# A nanobody against a CheY-like chemotaxis protein

The target was a CheY-like chemotaxis protein from Leeuwenhoekiella, possibly one domain of it: MPETPTTLSVLAVDDNKLNLILLSQLLKLLGLSSDLAYSGAEAIEKAKFNDYQVIFMDIHMPEIDGFMATQEIRKYNQDVLIFALSADTTKPAIQKGLKSGMNAYLSKPITKDRLVAVLKEYLGDAIISLSA

The starting binder was a nanobody of 123 residues: QVQLQESGGGLVQAGGSLRLSCTTSGLTSGLIIVSWFRQAPGEEREFVGAIYVFEGITDYADSVKGRFTISRDNAKNTFYLQMNSLKTEDTAVYYCAATRTATDFRPEDYDYWGQGTQVTVSS

This is the structural model for those sequences.
Amino acid sequence: MPETPTTLSVLAVDDNKLNLILLSQLLKLLGLSSDLAYSGAEAIEKAKFNDYQVIFMDIHMPEIDGFMATQEIRKYNQDVLIFALSADTTKPAIQKGLKSGMNAYLSKPITKDRLVAVLKEYLGDAIISLSA
Amino acid sequence: QVQLQESGGGLVQAGGSLRLSCTTSGLTSGLIIVSWFRQAPGEEREFVGAIYVFEGITDYADSVKGRFTISRDNAKNTFYLQMNSLKTEDTAVYYCAATRTATDFRPEDYDYWGQGTQVTVSS
């Protein structure tokens, strides 16, 4: 497992500005800041040139979707935690997300409680306690 | 390093019920899937069912679907296999296993294994 730092390097990816603003504000409530990407292509580029510990990756984006973006990032980074964001919570969609290299699959709309839950599950209680 | 310990096995009459536990310890954060497998004498390990740890969804082998249920306790360190309507063909050693990567439920794809617990279903 990666080290649990006092600050967390986060990328939030969504082609819908409102979804991204909401997620960014939820992260700020937890004491976390994030970089933003508005497309799969931008997400791949930012992840290539920055050492993010967590990526929140929207699935349904035009041209390069979250599955494709994840597969590209996994070609050179097996350690970053990638959490899917999707309104589609069917079993096949979740399985596809995880097989593409995602670590967890979150439903939209994202809530504070679900955000805390995933961060605790993958980074432990210490990151959330220290950030709060 | 993750340690898995099964418990709850034993002798039960056909038609009865039994609940197995898999207690996890060590560096347990980041587990993606916890699964149950079983192995009868002279046979290969057989997939029984899986739970996706964070998502909570489950998947089951056809032979147990509708009779077995996998769940996770509130403390998040124990996974259960509830076995109902047991049949003599359910007799086997039951193993829990866990992985940090997605899998097609093949035994070789699991990183961590318990020691197994015997379930014997008598007619």
């Amino acid at each position: 497992m990666p080290e649990t730092p006092t600050t967390l390097s986060v990328l939030a990816v969504d082609d819908n500005k409102l979804n991204l603003i909401l997620l960014s504000q939820l992260l700020k409530l937890l004491g976390l800041s994030s970089d933003l990407a508005y497309s799969g292509a931008e997400a791949i580029e930012k992840a290539k040139f920055n050492d993010y510990q967590v990526i929140f990756m929207d699935i349904h984006m035009p041209e390069i979707d979250g599955f494709m973006a994840t597969q590209e990032i996994r070609k050179y980074n097996q350690d970053v935690l990638i959490f899917a964001l999707s309104a589609d919570t069917t079993k096949p969609a979740i399985q596809k997300g995880l097989k593409s290299g995602m670590n967890a699959y979150l439903s939209k709309p994202i809530t504070k409680d679900r955000l805390v839950a995933v961060l605790k599950e993958y980074l432990g209680d210490a990151i959330i306690s220290l950030s709060a | 390093q993750v340690q898995l310990q099964e418990s709850g096995g034993g002798l039960v009459q056909a038609g009865g019920s039994l609940r197995l536990s898999c207690t996890t310890s060590g560096l347990t954060s980041g587990l993606i899937i916890v699964s149950w497998f079983r192995q009868a004498p002279g046979e290969e390990r057989e997939f029984v069912g899986a739970i996706y740890v964070f998502e909570g969804i489950t998947d089951y082998a056809d032979s147990v679907k509708g009779r077995f249920t996998i769940s996770r306790d509130n403390a998040k360190n124990t996974f259960y296999l509830q076995m109902n309507s047991l049949k003599t063909e359910d007799t086997a050693v039951y193993y829990c296993a866990a992985t940090r990567t997605a899998t097609d439920f093949r035994p070789e794809d699991y990183d961590y294994w318990g020691q197994g617990t015997q379930v014997t279903v008598s007619s």

The site comprised two helical stretches of the target, K91 to K99 and R114 to L123, along with the strand A104 to L106 and adjoining loops. All three of the nanobody's complementarity-determining loops (CDR1 to CDR3) reached it. Numbering is sequential along each chain and follows no antibody scheme.

Every structure and effect on binding described here was computed, not measured. Each design was made from the best one so far, called the parent, and compared with it. Swaps were carried forward only where stated.

## Y52V

Binder Y52, in CDR2, hydrogen-bonded to target Q95 and rested on L98. Valine left the predicted hold on the target far looser. No reliable binding arrangement emerged; valine probably lacked the reach, as well as the hydroxyl, to serve both partners.

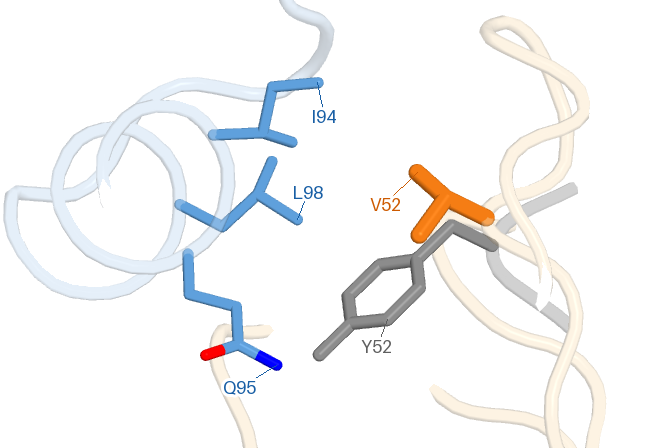
Y52V is shown with the old side chain gray, the new one orange, and target I94, Q95 and L98 blue. Each close-up shows one of several predicted models, with close polar atoms joined by dashes; only those that persist from model to model count as bonds in the text.

## I32S and E55Y

Binder I32, in CDR1, grazed target L98, M102, N103 and Y122. E55, in CDR2, lay against target I94 and Y105 and hydrogen-bonded to the latter's backbone. Together, I32S and E55Y were a large predicted loss for binding. The binder could not be placed confidently, and neither swap could be singled out.

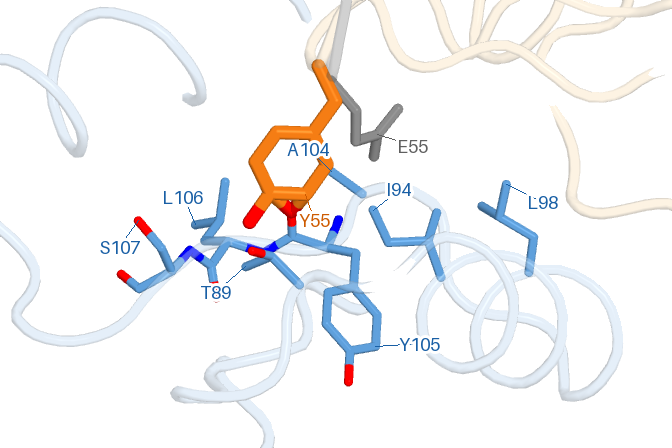
E55Y is shown near target I94, L98 and Y105.

## S29F and A102Y

Binder S29, in CDR1, brushed target E121 and Y122, while A102, in CDR3, sat against target L98 and K99. Our model suggested that S29F with A102Y greatly enhanced recognition, and this design became the parent. Y102 kept alanine's partners, plausibly covering more of their nonpolar surface. F29 only skimmed target K120 to Y122, although either swap could have contributed.

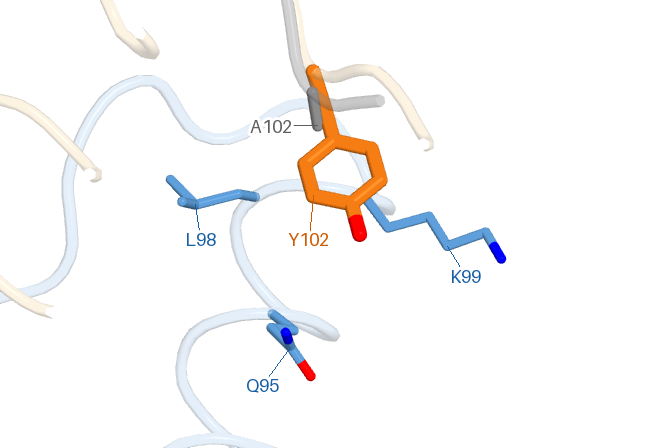
A102Y is shown beside target Q95, L98 and K99.

## Y102Q

Glutamine replaced the binder tyrosine lying on target L98 and K99. The model suggested that this left affinity far lower than before. Q102 touched the same residues, which implied that a broad ring suited the leucine and the lysine's hydrocarbon stem better than a flexible amide did.

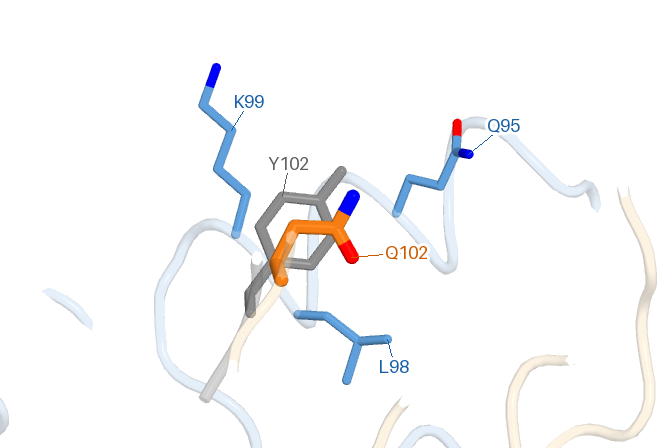
Y102Q is shown beside target Q95, L98 and K99.

## Y52D

Binder Y52 leaned on target Q95 and L98, still hydrogen-bonding to the former. Aspartate left the modelled hold far looser, with no dependable placement. Like valine, it removed a long aromatic side chain, the likely common cause.

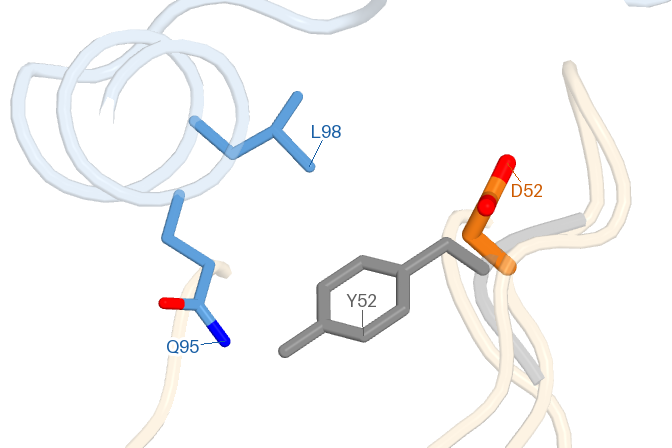
Y52D, laid onto the parent's pose, is shown with target Q95 and L98.

## L31F

Binder L31, in CDR1, made only glancing contact with target Y122. Phenylalanine was a predicted gain for binding and joined F29 and Y102 in the parent. The backbone of F31 hydrogen-bonded to target Y122, so the ring may have acted indirectly, by settling the loop.

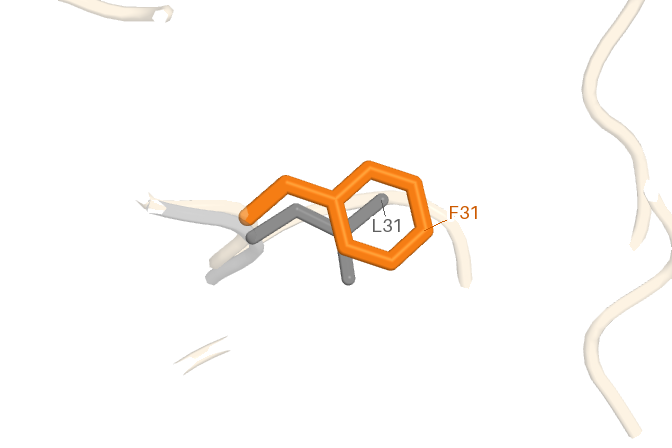
L31F is shown with no target residue close enough to draw.

## V53Y and D104N

Binder V53, in CDR2, lightly touched target E121, as D104, in CDR3, did target K99. Our model suggested that V53Y with D104N greatly hindered recognition. Y53 pressed against target E121 and hydrogen-bonded to it, but binder G30 lost its backbone bond to that residue, and N104 made no lasting contact. Displacement of CDR1, loss of the charge near K99, or both could have been responsible.

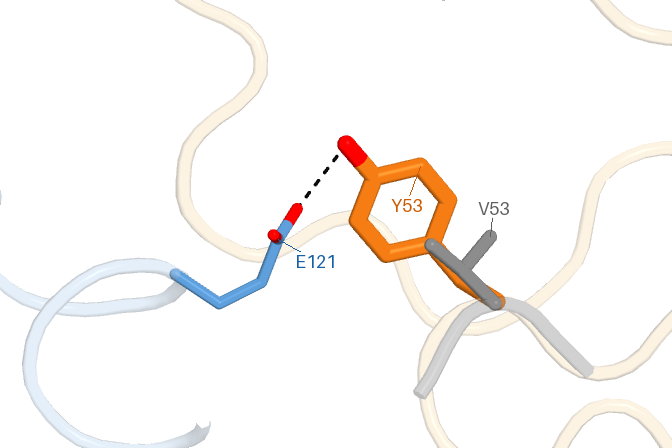
V53Y is shown beside target E121.

## I32D

Binder I32 now rested on target L98 and N103. The model suggested that aspartate lowered affinity. D32 kept the N103 contact and hydrogen-bonded to target Y122, but it left L98, and binder F31 lost its own bond to Y122. The new polar contact apparently did not repay these losses.

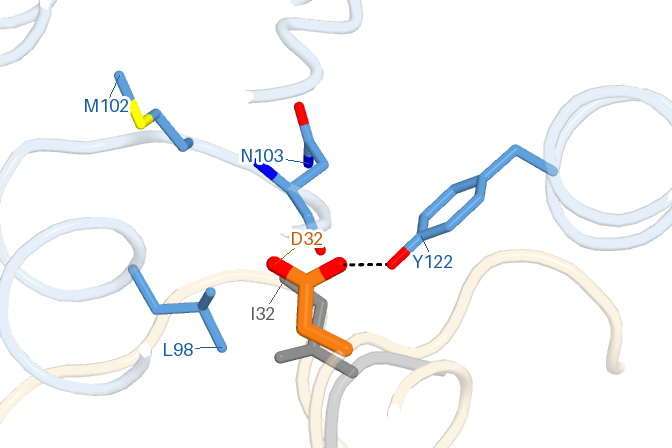
I32D is shown among target L98, M102, N103 and Y122.

## I57P

Binder I57, in CDR2, lay against target K91 and I94. Proline left the predicted hold looser. It kept both partners, and binder E55 gained a salt bridge to target R114. However, binder Y52, F54 and E55 lost close packing with target Q95, R114 and I94, respectively, suggesting that proline's constrained backbone had reshaped the loop.

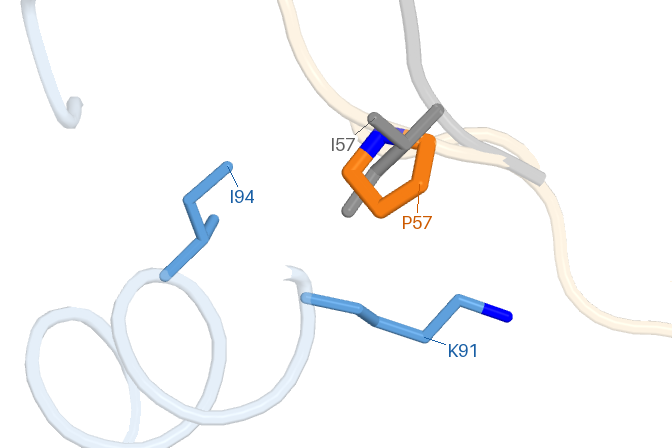
I57P is shown beside target K91 and I94.

## T103S

Binder T103, in CDR3, had no persistent contact with the target. Serine was binding-neutral in the prediction. It found no partner either, so the missing methyl group probably had little to do at the interface.

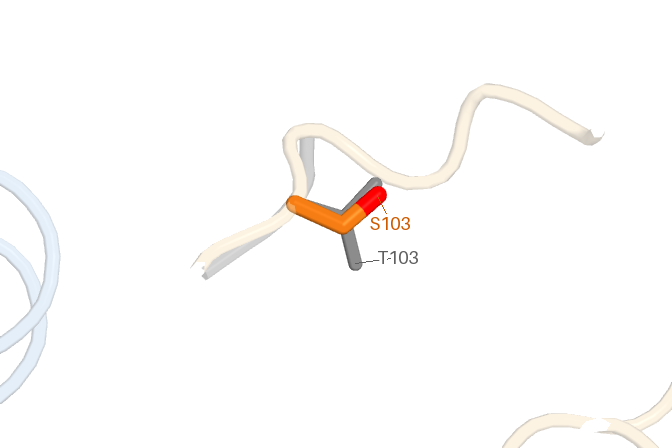
T103S is shown with no target residue near enough to draw.

## F29Y

In this parent, binder F29 lay across target Y122, L123 and G124. Our model suggested that tyrosine did not appreciably affect recognition. Its ring met the same residues, and the hydroxyl seemed to add nothing.

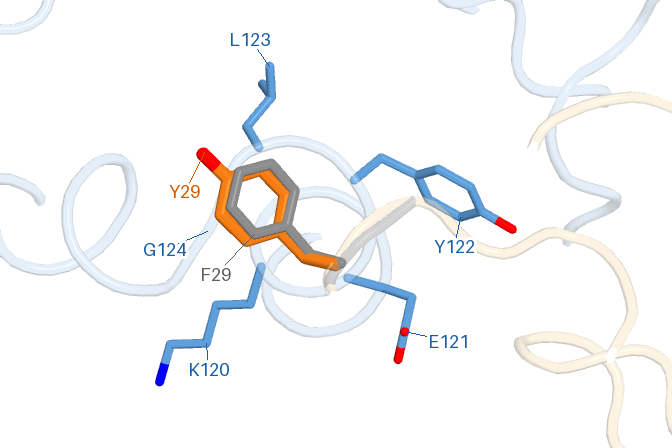
F29Y is shown along target K120 to G124.

## I32K

Lysine replaced binder I32, the neighbour of target L98 and N103. The model suggested that affinity was lower than before. K32 kept both contacts and hydrogen-bonded to the backbone of target M102, but binder F31 again lost its bond to target Y122. Either charge at this position appeared to disturb the adjacent backbone.

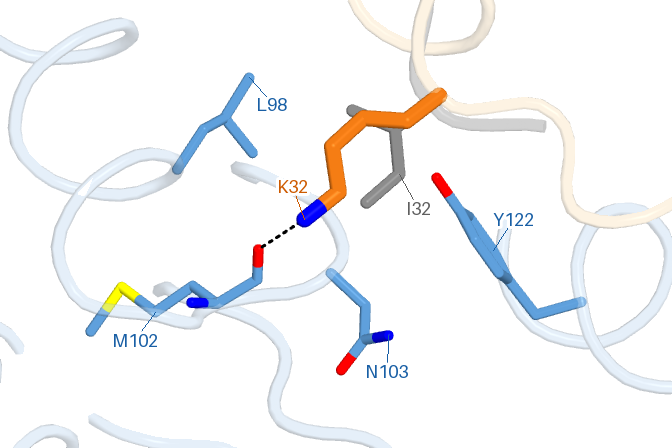
I32K is shown among target L98, M102, N103 and Y122.

## G30I

Binder G30, in CDR1, shared a backbone-to-backbone hydrogen bond with target E121. Isoleucine left the computed hold looser. I30 leaned on target Y122, but the bond disappeared and binder F29 came away from target L123 and G124. Glycine's small size or backbone freedom probably allowed the loop's close approach.

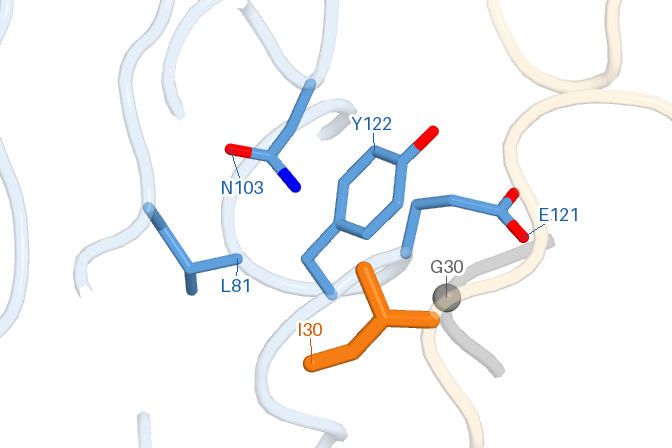
G30I is shown near target L81, N103, E121 and Y122.

## I57D and Y102L

Binder I57 contacted target K91 and I94, and binder Y102 covered target L98 and K99. Combining I57D with Y102L was a large predicted loss for binding. No trustworthy arrangement remained to explain it. Both swaps plausibly reduced nonpolar contact, but their shares could not be separated.

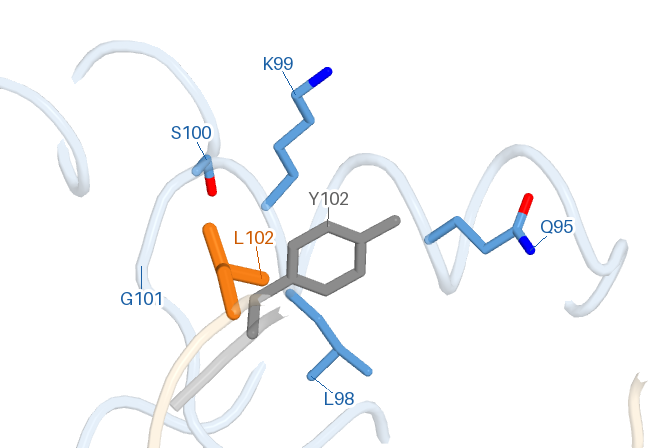
Y102L, laid onto the parent's pose, is shown near target Q95, L98 and K99.

## Y102D

Aspartate replaced the binder ring that rested on target L98 and K99. Our model suggested that this greatly hindered recognition. Despite the nearby lysine, D102 held no stable contact, although the backbone of binder T103 gained a hydrogen bond to target K99. A complementary charge seemed a poor substitute for the ring's surface.

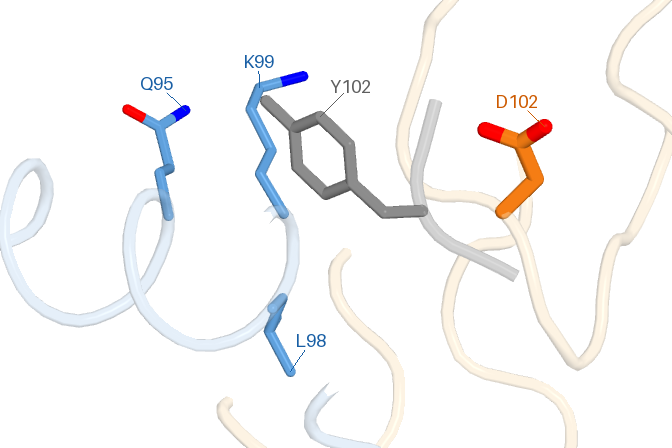
Y102D is shown beside target Q95, L98 and K99.

## F29L and D104E

Binder F29 spanned target Y122 to G124, while binder D104 just reached target K99. The model suggested that F29L with D104E left affinity about where it was. L29 had no steady partner, whereas the longer E104 formed a salt bridge with K99. A loss and a gain may have cancelled, or both may have mattered little.

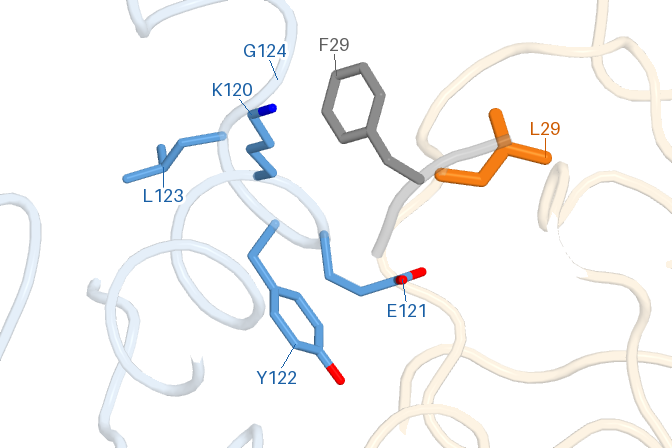
F29L is shown along target K120 to G124.

## The resulting binder

The best design carried S29F, L31F and A102Y and was predicted to bind far better than the starting nanobody, through a confidently modelled interface.

Its sequence was: QVQLQESGGGLVQAGGSLRLSCTTSGLTFGFIIVSWFRQAPGEEREFVGAIYVFEGITDYADSVKGRFTISRDNAKNTFYLQMNSLKTEDTAVYYCAATRTYTDFRPEDYDYWGQGTQVTVSS

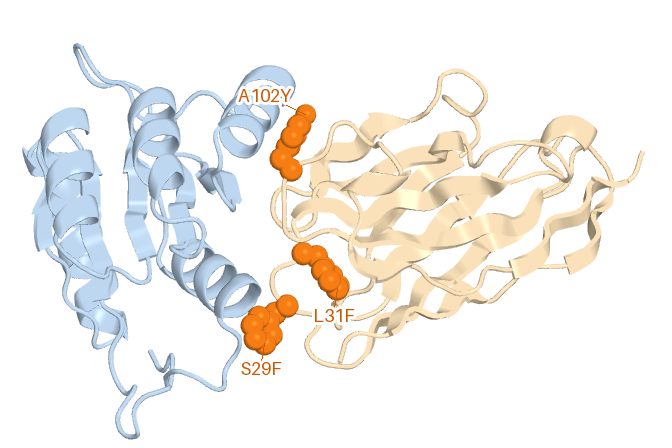
The whole complex is shown with the target pale blue, the binder pale orange, and the side chains changed by S29F, L31F and A102Y as orange spheres.

## What the target asked of a binder

The predictions favored tyrosines at binder positions 52 and 102, lying against target Q95, L98 and K99. Every design that replaced either with a smaller, nonaromatic residue fared far worse.

In CDR1 they favored glycine at 30 and phenylalanine at 31, whose backbones bonded to target E121 and Y122, and nonpolar isoleucine at 32 over either charge. Binder position 29 accepted phenylalanine or tyrosine, and 103 threonine or serine.

In CDR2, isoleucine at 57 was preferred to proline. Binder F54 nestled between the target's strand and the R114 helix, E55 bonded to that strand, and D59 and framework R72 formed salt bridges with target K91 and E121, respectively. These residues were never varied alone, so their importance was inferred from contacts.

The predictions disfavored trading the two tyrosine rings for charge or polarity, and disturbing the CDR1 backbone. Every design that gained a side-chain contact while losing one of that loop's backbone hydrogen bonds was expected to bind less well.